# Design review: a minibinder against a bacterial MPN domain-containing protein

The target was a bacterial MPN domain-containing protein. Its site was a mostly helical surface where a hydrophobic patch lay among charged side chains.

Target sequence: MNDKPSNYPKAKSLPEHQVLEQAAQIIANRHLRGDVFTSPSATKEFLSYKLSQHEREVFAVLLLDSQHRLIEYNELFFGTIDAATIYPREVVKLALARNAAAVIFAHNHPSGEAEPSQADRRITSRLSDALTLIDVRVLDHFIVGESCVSFAERGMI

Starting binder, 66 residues: SLEKIRKMIKRIEKKIAEKEVLYELAKQGLAGNYSDFEIELIKIAIDAAKAVLDYFRELEEEAENQ

Co-folded model of the target and the binder:
């Protein structure tokens, strides 16, 4: 099926990364209700636009209110990601500063491989345990490669 | 508030103590059927909780100096 917008002729003056960021914002604005960020499919679409242009690994968090509306998208760390590189206290500090009730984690694999590693599981567990202490729920963790994998769909969260 | 910070510190300390007991029992095979990876995750949880506790103790100290 070949109905993607990329086949439609369109004059564009904006750099590609600016177009992708504008698209991600439009998608987020269309799906501001909590069920947008509790549905893996809607979240995958948003994250694919936000993370697909990064040439290195980026670890990000979606901060959500009690109705699961997006408060803020933050890129927390750039570079090789393991359990030692993301500090639980910084994530807790951010969640408190934004009065978040829930979060979604995401990171990309520039290689394109989206299968969760043991390192991905360790960092997810580490940060989830920290946020649980302050009554902030971790709803999911997404890995963005050529495809996008949800921990929740895999029963890993 | 200082009172809320102190209450959270006590809560975190209690959770750490509980998980430390679980970790020791799991290592000895006395707390169910945990895999080696699951035991590692308990240790990771303890370390994360200690890092959060350190942050709240800093908040307590800052609030006491007000």
């Amino acid at each position: 099926m070949n109905d993607k917008p990329s086949n439609y002729p369109k004059a564009k003056s904006l750099p590609e990364h600016q177009v992708l960021e504008q698209a991600a914002q439009i998608i987020a604005n269309r799906h501001l209700r909590g069920d947008v960020f509790t549905s893996p499919s809607a979240t995958k679409e948003f994250l694919s636009y936000k993370l697909s242009q990064h040439e290195r690994e980026v670890f990000a968090v979606l901060l959500l209110d009690s109705q699961h509306r997006l408060i803020e998208y933050n890129e927390l760390f750039f570079g090789t990601i393991d359990a030692a590189t993301i500090y639980p206290r910084e994530v807790v500090k951010l969640a408190l500063a934004r009065n978040a009730a829930a979060v979604i984690f995401a990171h990309n694999h520039p290689s394109g491989e989206a299968e969760p590693s043991q390192a991905d599981r360790r960092i997810t567990s580490r940060l989830s345990d920290a946020l649980t202490l302050i009554d902030v729920r971790v709803l999911d963790h997404f890995i963005v490669g050529e495809s996008c994998v949800s921990f929740a769909e895999r029963g890993m969260i | 508030s200082l009172e809320k910070i102190r209450k959270m510190i006590k809560r975190i300390e209690k959770k750490i103590a509980e998980k430390e007991v679980l970790y020791e029992l799991a290592k000895q095979g006395l707390a169910g059927n945990y895999s080696d990876f699951e035991i590692e995750l308990i240790k990771i949880a303890i370390d994360a909780a200690k890092a959060v506790l350190d942050y709240f103790r800093e908040l307590e100290e800052e609030a006491e100096n007000q």

Initially, the binder's second helix ran from target Arg122 and Arg126, across Val92, Leu133 and Ile134, to Arg89, while its first helix met Leu133 and Asp135. Throughout, residues numbered above 66 are the target's, and the rest are the binder's. All structures and outcomes were computed, and none was tested experimentally.

## Round 1: Ala51Asp

Honestly, the Ala51Asp mutant looked like an improvement in the prediction. On the second helix, alanine had only grazed target Arg89. Aspartate formed a salt bridge with it, hydrogen-bonded to its backbone and rested against both it and Pro88, which binder Ala48 now also reached. The short carboxylate probably suited a spot offering both positive charge and a backbone donor. The replacement was kept.

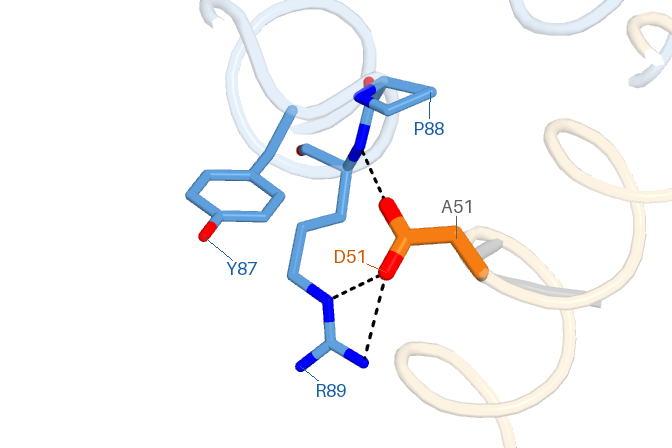
Ala51Asp beside target Tyr87, Pro88 and Arg89, with the old side chain gray, the new one orange and target residues blue. Only one of the repeated predictions is pictured each time, with dashes for its possible hydrogen bonds; a bond that most other predictions lack is treated as absent in the text.

## Round 2: Asp51Trp and Phe56Ser

Asp51Trp with Phe56Ser was strongly unfavorable for predicted binding. No reliable bound arrangement emerged. The pair removed both the carboxylate facing target Arg89 and the ring against Ile134, and either loss could have been responsible.

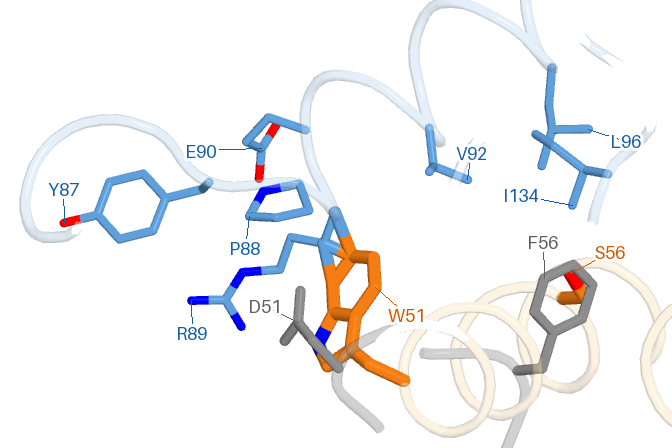
Asp51Trp and Phe56Ser near target Pro88, Arg89, Val92 and Ile134.

## Round 3: Phe37Asp and Asp51Trp

Introduced into the binder, Phe37Asp and Asp51Trp severely compromised predicted affinity. Phe37 had lain against target Gln118, Arg121 and Arg122, but this variant could not be placed with confidence. Bulky Trp51, shared with the previous round, was a suspect, though not tested alone.

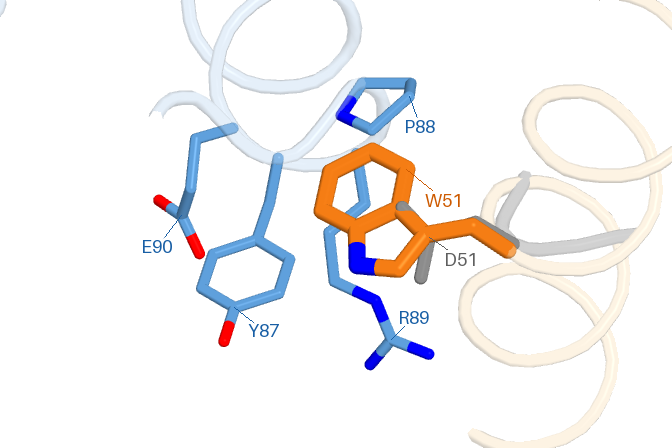
Asp51Trp laid onto the earlier design's pose, near target Pro88 and Arg89.

## Round 4: Met8Tyr and Ile44Asp

Introducing Met8Tyr and Ile44Asp raised predicted binding. On the first helix, tyrosine settled against target Ile134, which methionine had only brushed. On the second, Asp44 gave up contact with Arg126 and gained a salt bridge to Arg122. Binder Arg11 also gained a hydrogen bond to the Leu133 backbone. Better packing and charge pairing were both plausible causes, and both replacements were carried forward.

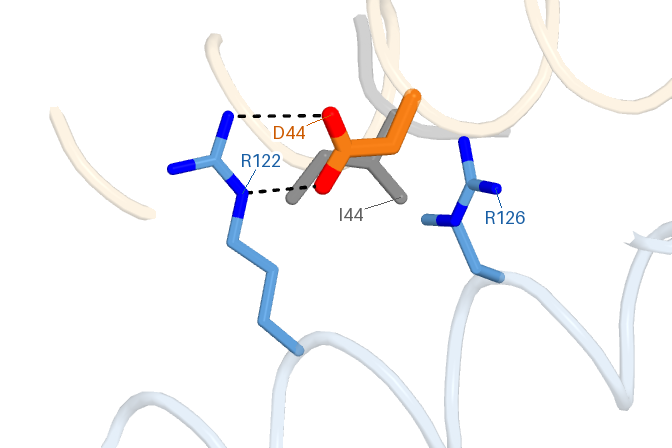
Ile44Asp beside target Arg122 and Arg126.

## Round 5: Asp44Trp

Modelled binding with Asp44Trp worsened sharply. Tryptophan reached target Ala83 and Arg126 but lost the packing and salt bridge with Arg122. Isoleucine had managed here without a charge, so the ring's bulk probably contributed.

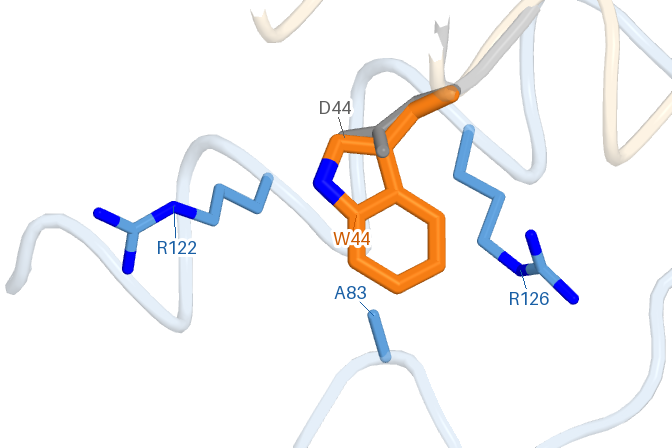
Asp44Trp with target Ala83, Arg122 and Arg126.

## Round 6: Phe56Val

Phe56Val greatly destabilized the predicted complex. Late in the second helix, phenylalanine had covered target Leu96 and Ile134, whereas valine made no lasting contact. Binder Asp51 and Val52 also lost their packing against Pro88. Valine, although hydrophobic, was apparently too short.

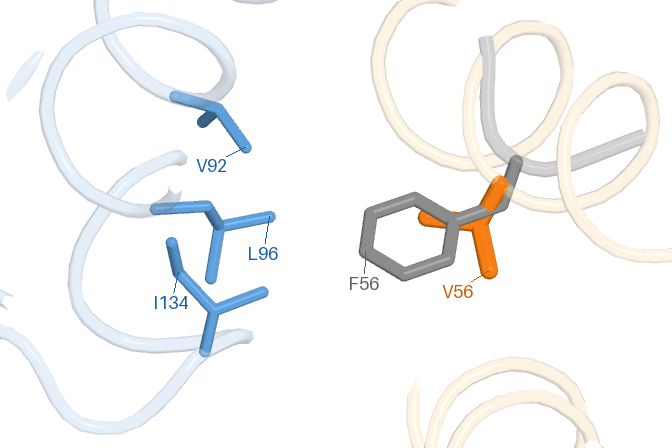
Phe56Val with target Val92, Leu96 and Ile134.

## Round 7: Phe56Ile and Glu58Val

The Phe56Ile and Glu58Val mutant looked like a large step backward in the prediction. Isoleucine merely skimmed target Leu96, and Val58 lost the salt bridge to Arg89, although binder Asp54 picked one up. This fitted a need for reach at position 56 without isolating it.

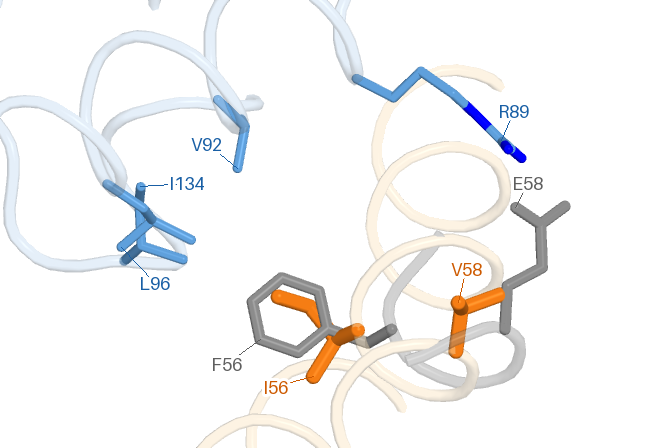
Phe56Ile and Glu58Val with target Arg89, Val92, Leu96 and Ile134.

## Round 8: Glu40Asn and Asp44Arg

Glu40Asn with Asp44Arg was highly unfavorable for computed binding. Both original acids had paired with target Arg122, and the variant had no dependable pose. Removing them while adding a positive charge probably turned attraction into repulsion.

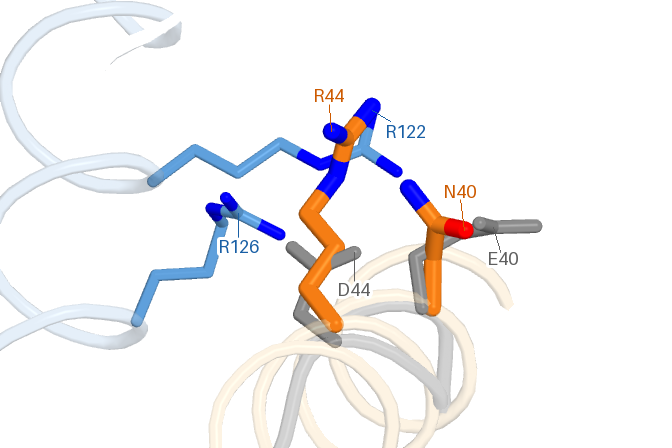
Glu40Asn and Asp44Arg laid onto the earlier design's pose, beside target Arg122 and Arg126.

## Round 9: Lys15Ile

Introduced into the first helix, Lys15Ile conserved predicted affinity. Isoleucine leaned on target Leu133 as lysine had, suggesting that this contact needed no charge. The best design so far retained lysine.

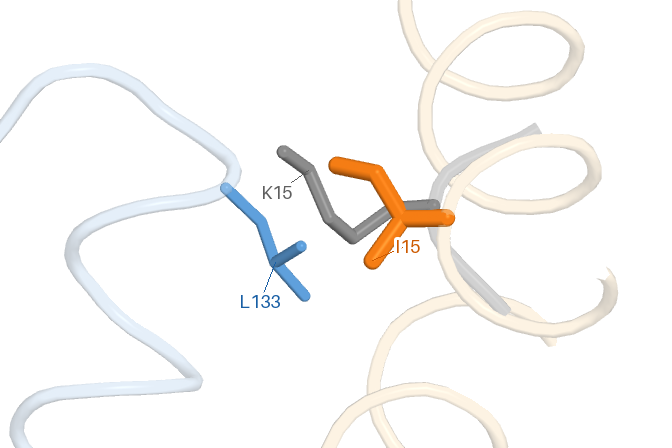
Lys15Ile beside target Leu133.

## Round 10: Phe37Asp

Introducing Phe37Asp lowered predicted binding. The ring had rested on target Gln118, which aspartate hardly reached, and binder Leu41 lost contact with Ser125. Despite the nearby arginines, packing seemed more useful here than negative charge.

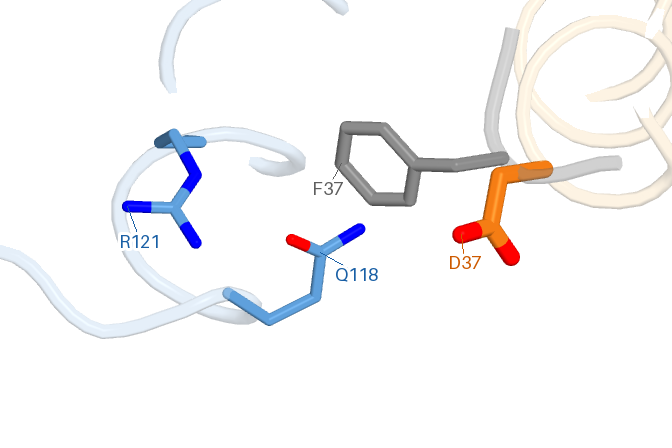
Phe37Asp with target Gln118 and Arg121.

## Round 11: Ile12Lys

Computed binding with Ile12Lys worsened drastically. Isoleucine had sat against target Leu133 from the first helix, and the variant yielded no trustworthy complex. A long, charged side chain was probably costly in this hydrophobic contact.

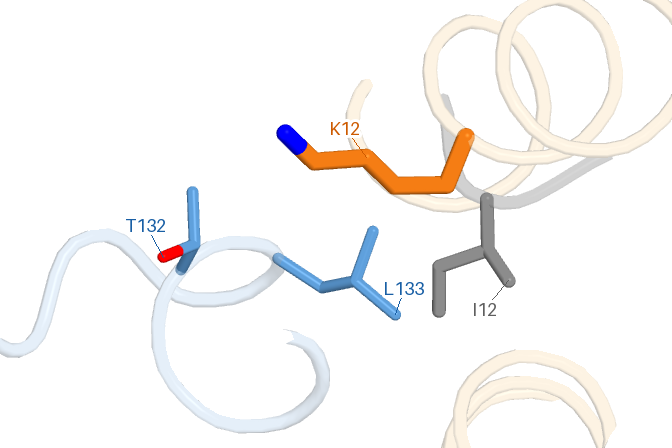
Ile12Lys near target Thr132 and Leu133.

## Round 12: Ala45His

Ala45His left the complex's predicted stability essentially unchanged. Histidine kept alanine's contact with target Asp129 and added hydrogen bonds to Ser125, while binder Lys19 paired with Asp129. Binder Val52 lost contact with Ala130, perhaps offsetting those gains. Histidine was not adopted.

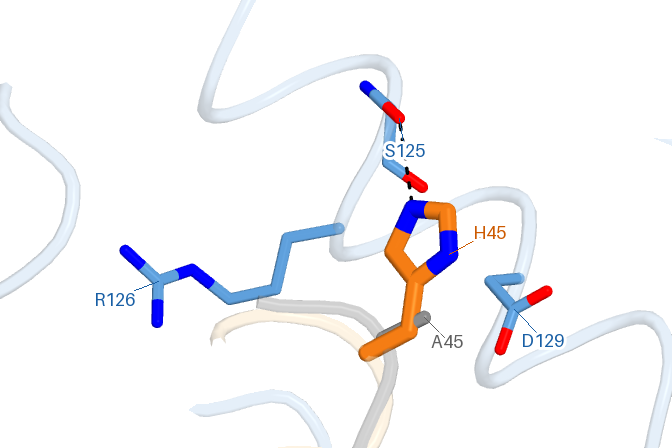
Ala45His with target Ser125, Arg126 and Asp129.

## Round 13: Tyr8Phe and Asp44Glu

Honestly, the Tyr8Phe and Asp44Glu mutant looked like a major setback for predicted binding. Phe8 still met target Ile134, and Glu44 kept the Arg122 salt bridge but not the packing. Binder Asp51 and Val52 also slipped off Pro88. These modest shifts did not readily explain so large a drop.

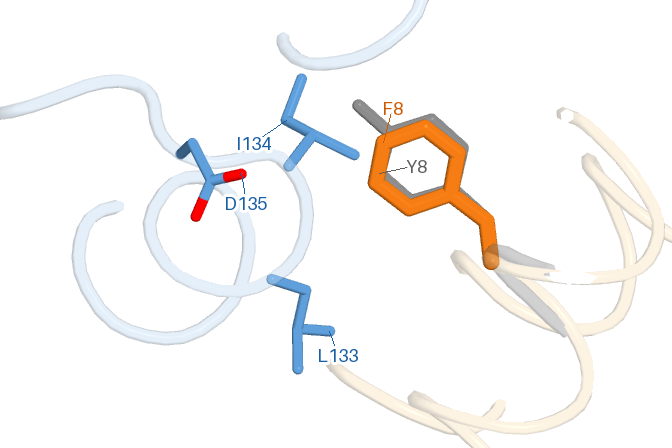
Tyr8Phe with target Leu133, Ile134 and Asp135.

## Round 14: Ile12Thr and Ala45Gly

Ile12Thr with Ala45Gly was favorable for predicted binding. Threonine stayed against target Leu133, while glycine nearly lost contact with Asp129. Binder Lys19 gained a salt bridge to Asp129, Arg11 packed against Leu133, and Phe56 reached Val92. The smaller residues may have let the helices seat more closely, though neither could be credited alone. Both joined the best design so far.

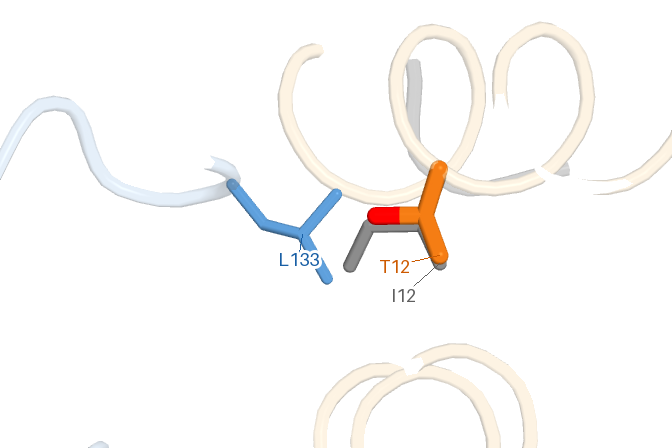
Ile12Thr beside target Leu133.

## Round 15: Lys15Glu

Predicted binding with Lys15Glu held. Glutamate preserved the contact with target Leu133 despite the reversed charge, probably through the nonpolar stretch that both side chains have. It was not carried forward.

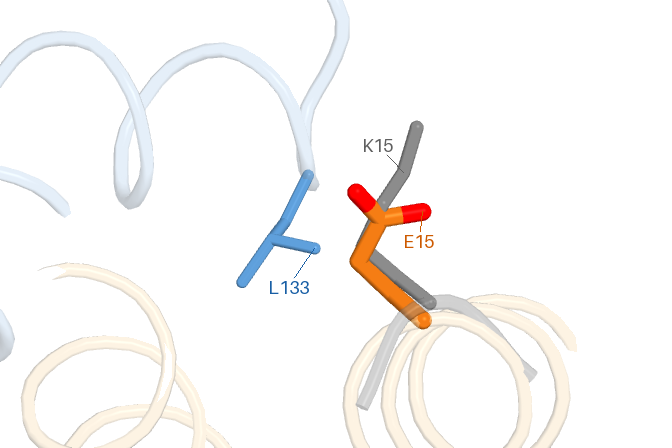
Lys15Glu beside target Leu133.

## Round 16: Glu13Gln and Asp44Ile

Glu13Gln with Asp44Ile left the modelled complex about as stable as before. Position 13 had no persistent target contact either way. Ile44 traded the salt bridge for packing against target Arg122 and Arg126, apparently an even exchange, which cautioned against crediting round 4 to aspartate alone. Neither replacement was kept.

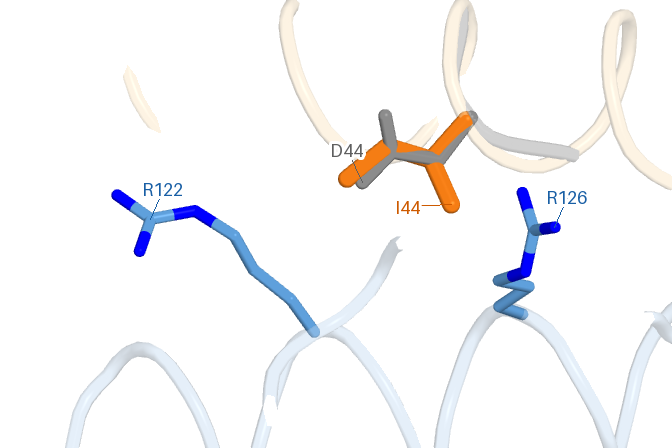
Asp44Ile with target Arg122 and Arg126.

## Round 17: Lys15Ala and Asp51Ala

Introduced together, Lys15Ala and Asp51Ala conserved predicted affinity. Ala15 scarcely reached target Leu133, and Ala51 gave up the hydrogen bonds and salt bridge with Arg89. Given round 1, the contacts did not explain this tolerance. The best design so far stood.

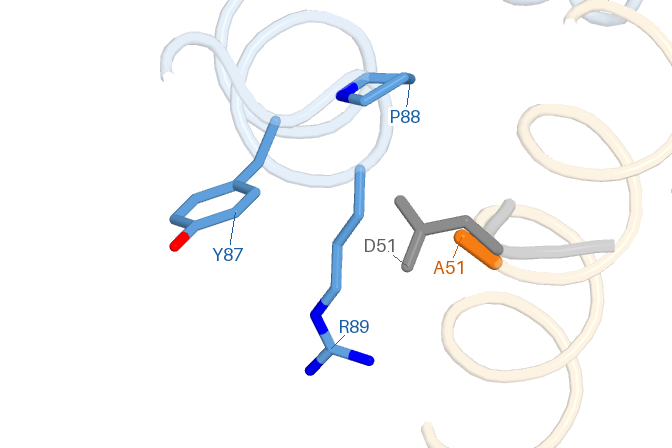
Asp51Ala with target Tyr87, Pro88 and Arg89.

## Round 18: Asp54Ser

Introducing Asp54Ser left predicted binding intact. Both side chains only brushed target Arg89. Binder Asp51 lost its salt bridge to that arginine, again suggesting that the bridge was dispensable by this stage. Serine was not adopted.

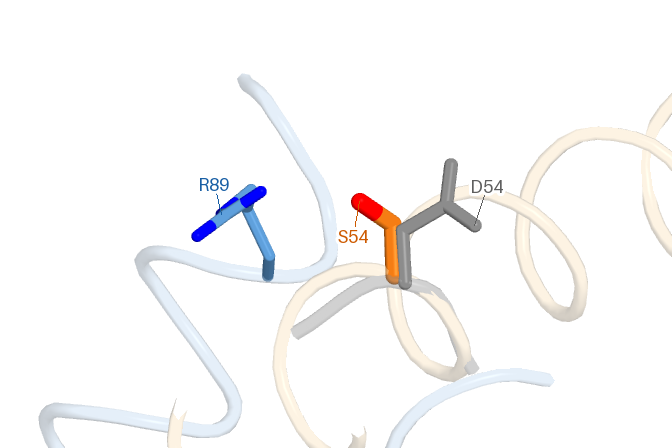
Asp54Ser beside target Arg89.

## Round 19: Thr12Arg and Lys15Asp

The Thr12Arg and Lys15Asp mutant looked like a large step backward in the prediction. Both positions lost their packing against target Leu133, as did binder Arg11, and Tyr8 left Ile134 for a hydrogen bond to the Leu133 backbone. Arg12 was the likelier cause, since lysine there had also fared badly and position 15 had been tolerant.

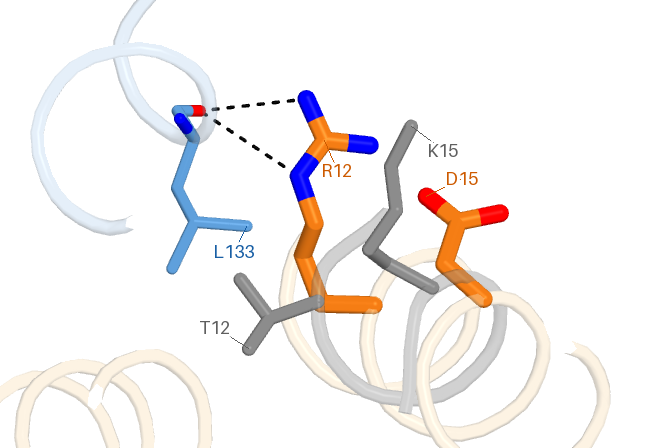
Thr12Arg and Lys15Asp beside target Leu133.

## The best design

The round 14 design was the best overall, with predicted binding far better than at the start. It carried Met8Tyr, Ile12Thr, Ile44Asp, Ala45Gly and Ala51Asp.

Final sequence: SLEKIRKYIKRTEKKIAEKEVLYELAKQGLAGNYSDFEIELIKDGIDAAKDVLDYFRELEEEAENQ

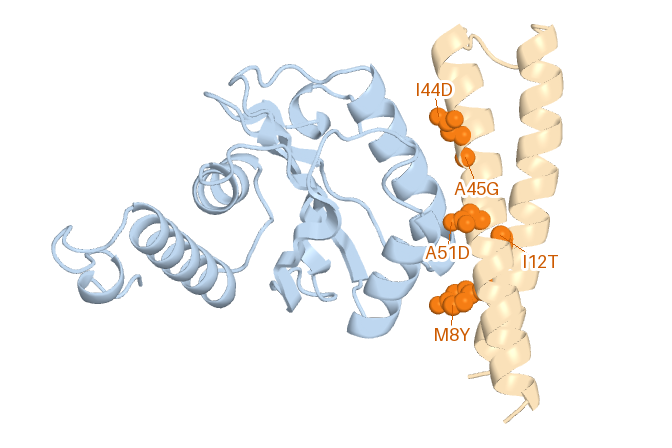
The final complex, with the target pale blue, the binder pale orange and side chains differing from the start as orange spheres.

## What this target wants from a binder

The predictions favored hydrophobic cover for target Val92, Leu133 and Ile134, supplied by binder Tyr8, Thr12, Val52, Tyr55 and Phe56, although 52 and 55 were never varied. Single replacements supported phenylalanine at 56, and also at 37, against target Gln118. Threonine at 12 and glycine at 45 were favored as a pair.

Around that patch, the favored designs matched charges: Glu40 and Asp44 faced target Arg122, Asp51 and Glu58 faced Arg89, and Arg11 and Lys19 met Asp135 and Asp129, respectively. Asp51 helped early, but later paired replacements tolerated alanine there and isoleucine at 44. Position 15 accepted varied chemistry, and 54 accepted serine.

The predictions argued against long, positive side chains at 12, smaller ones at 56, aspartate at 37 and tryptophan at 44. Tryptophan at 51 and arginine or glutamate at 44 also fared badly, but were only tried alongside other replacements.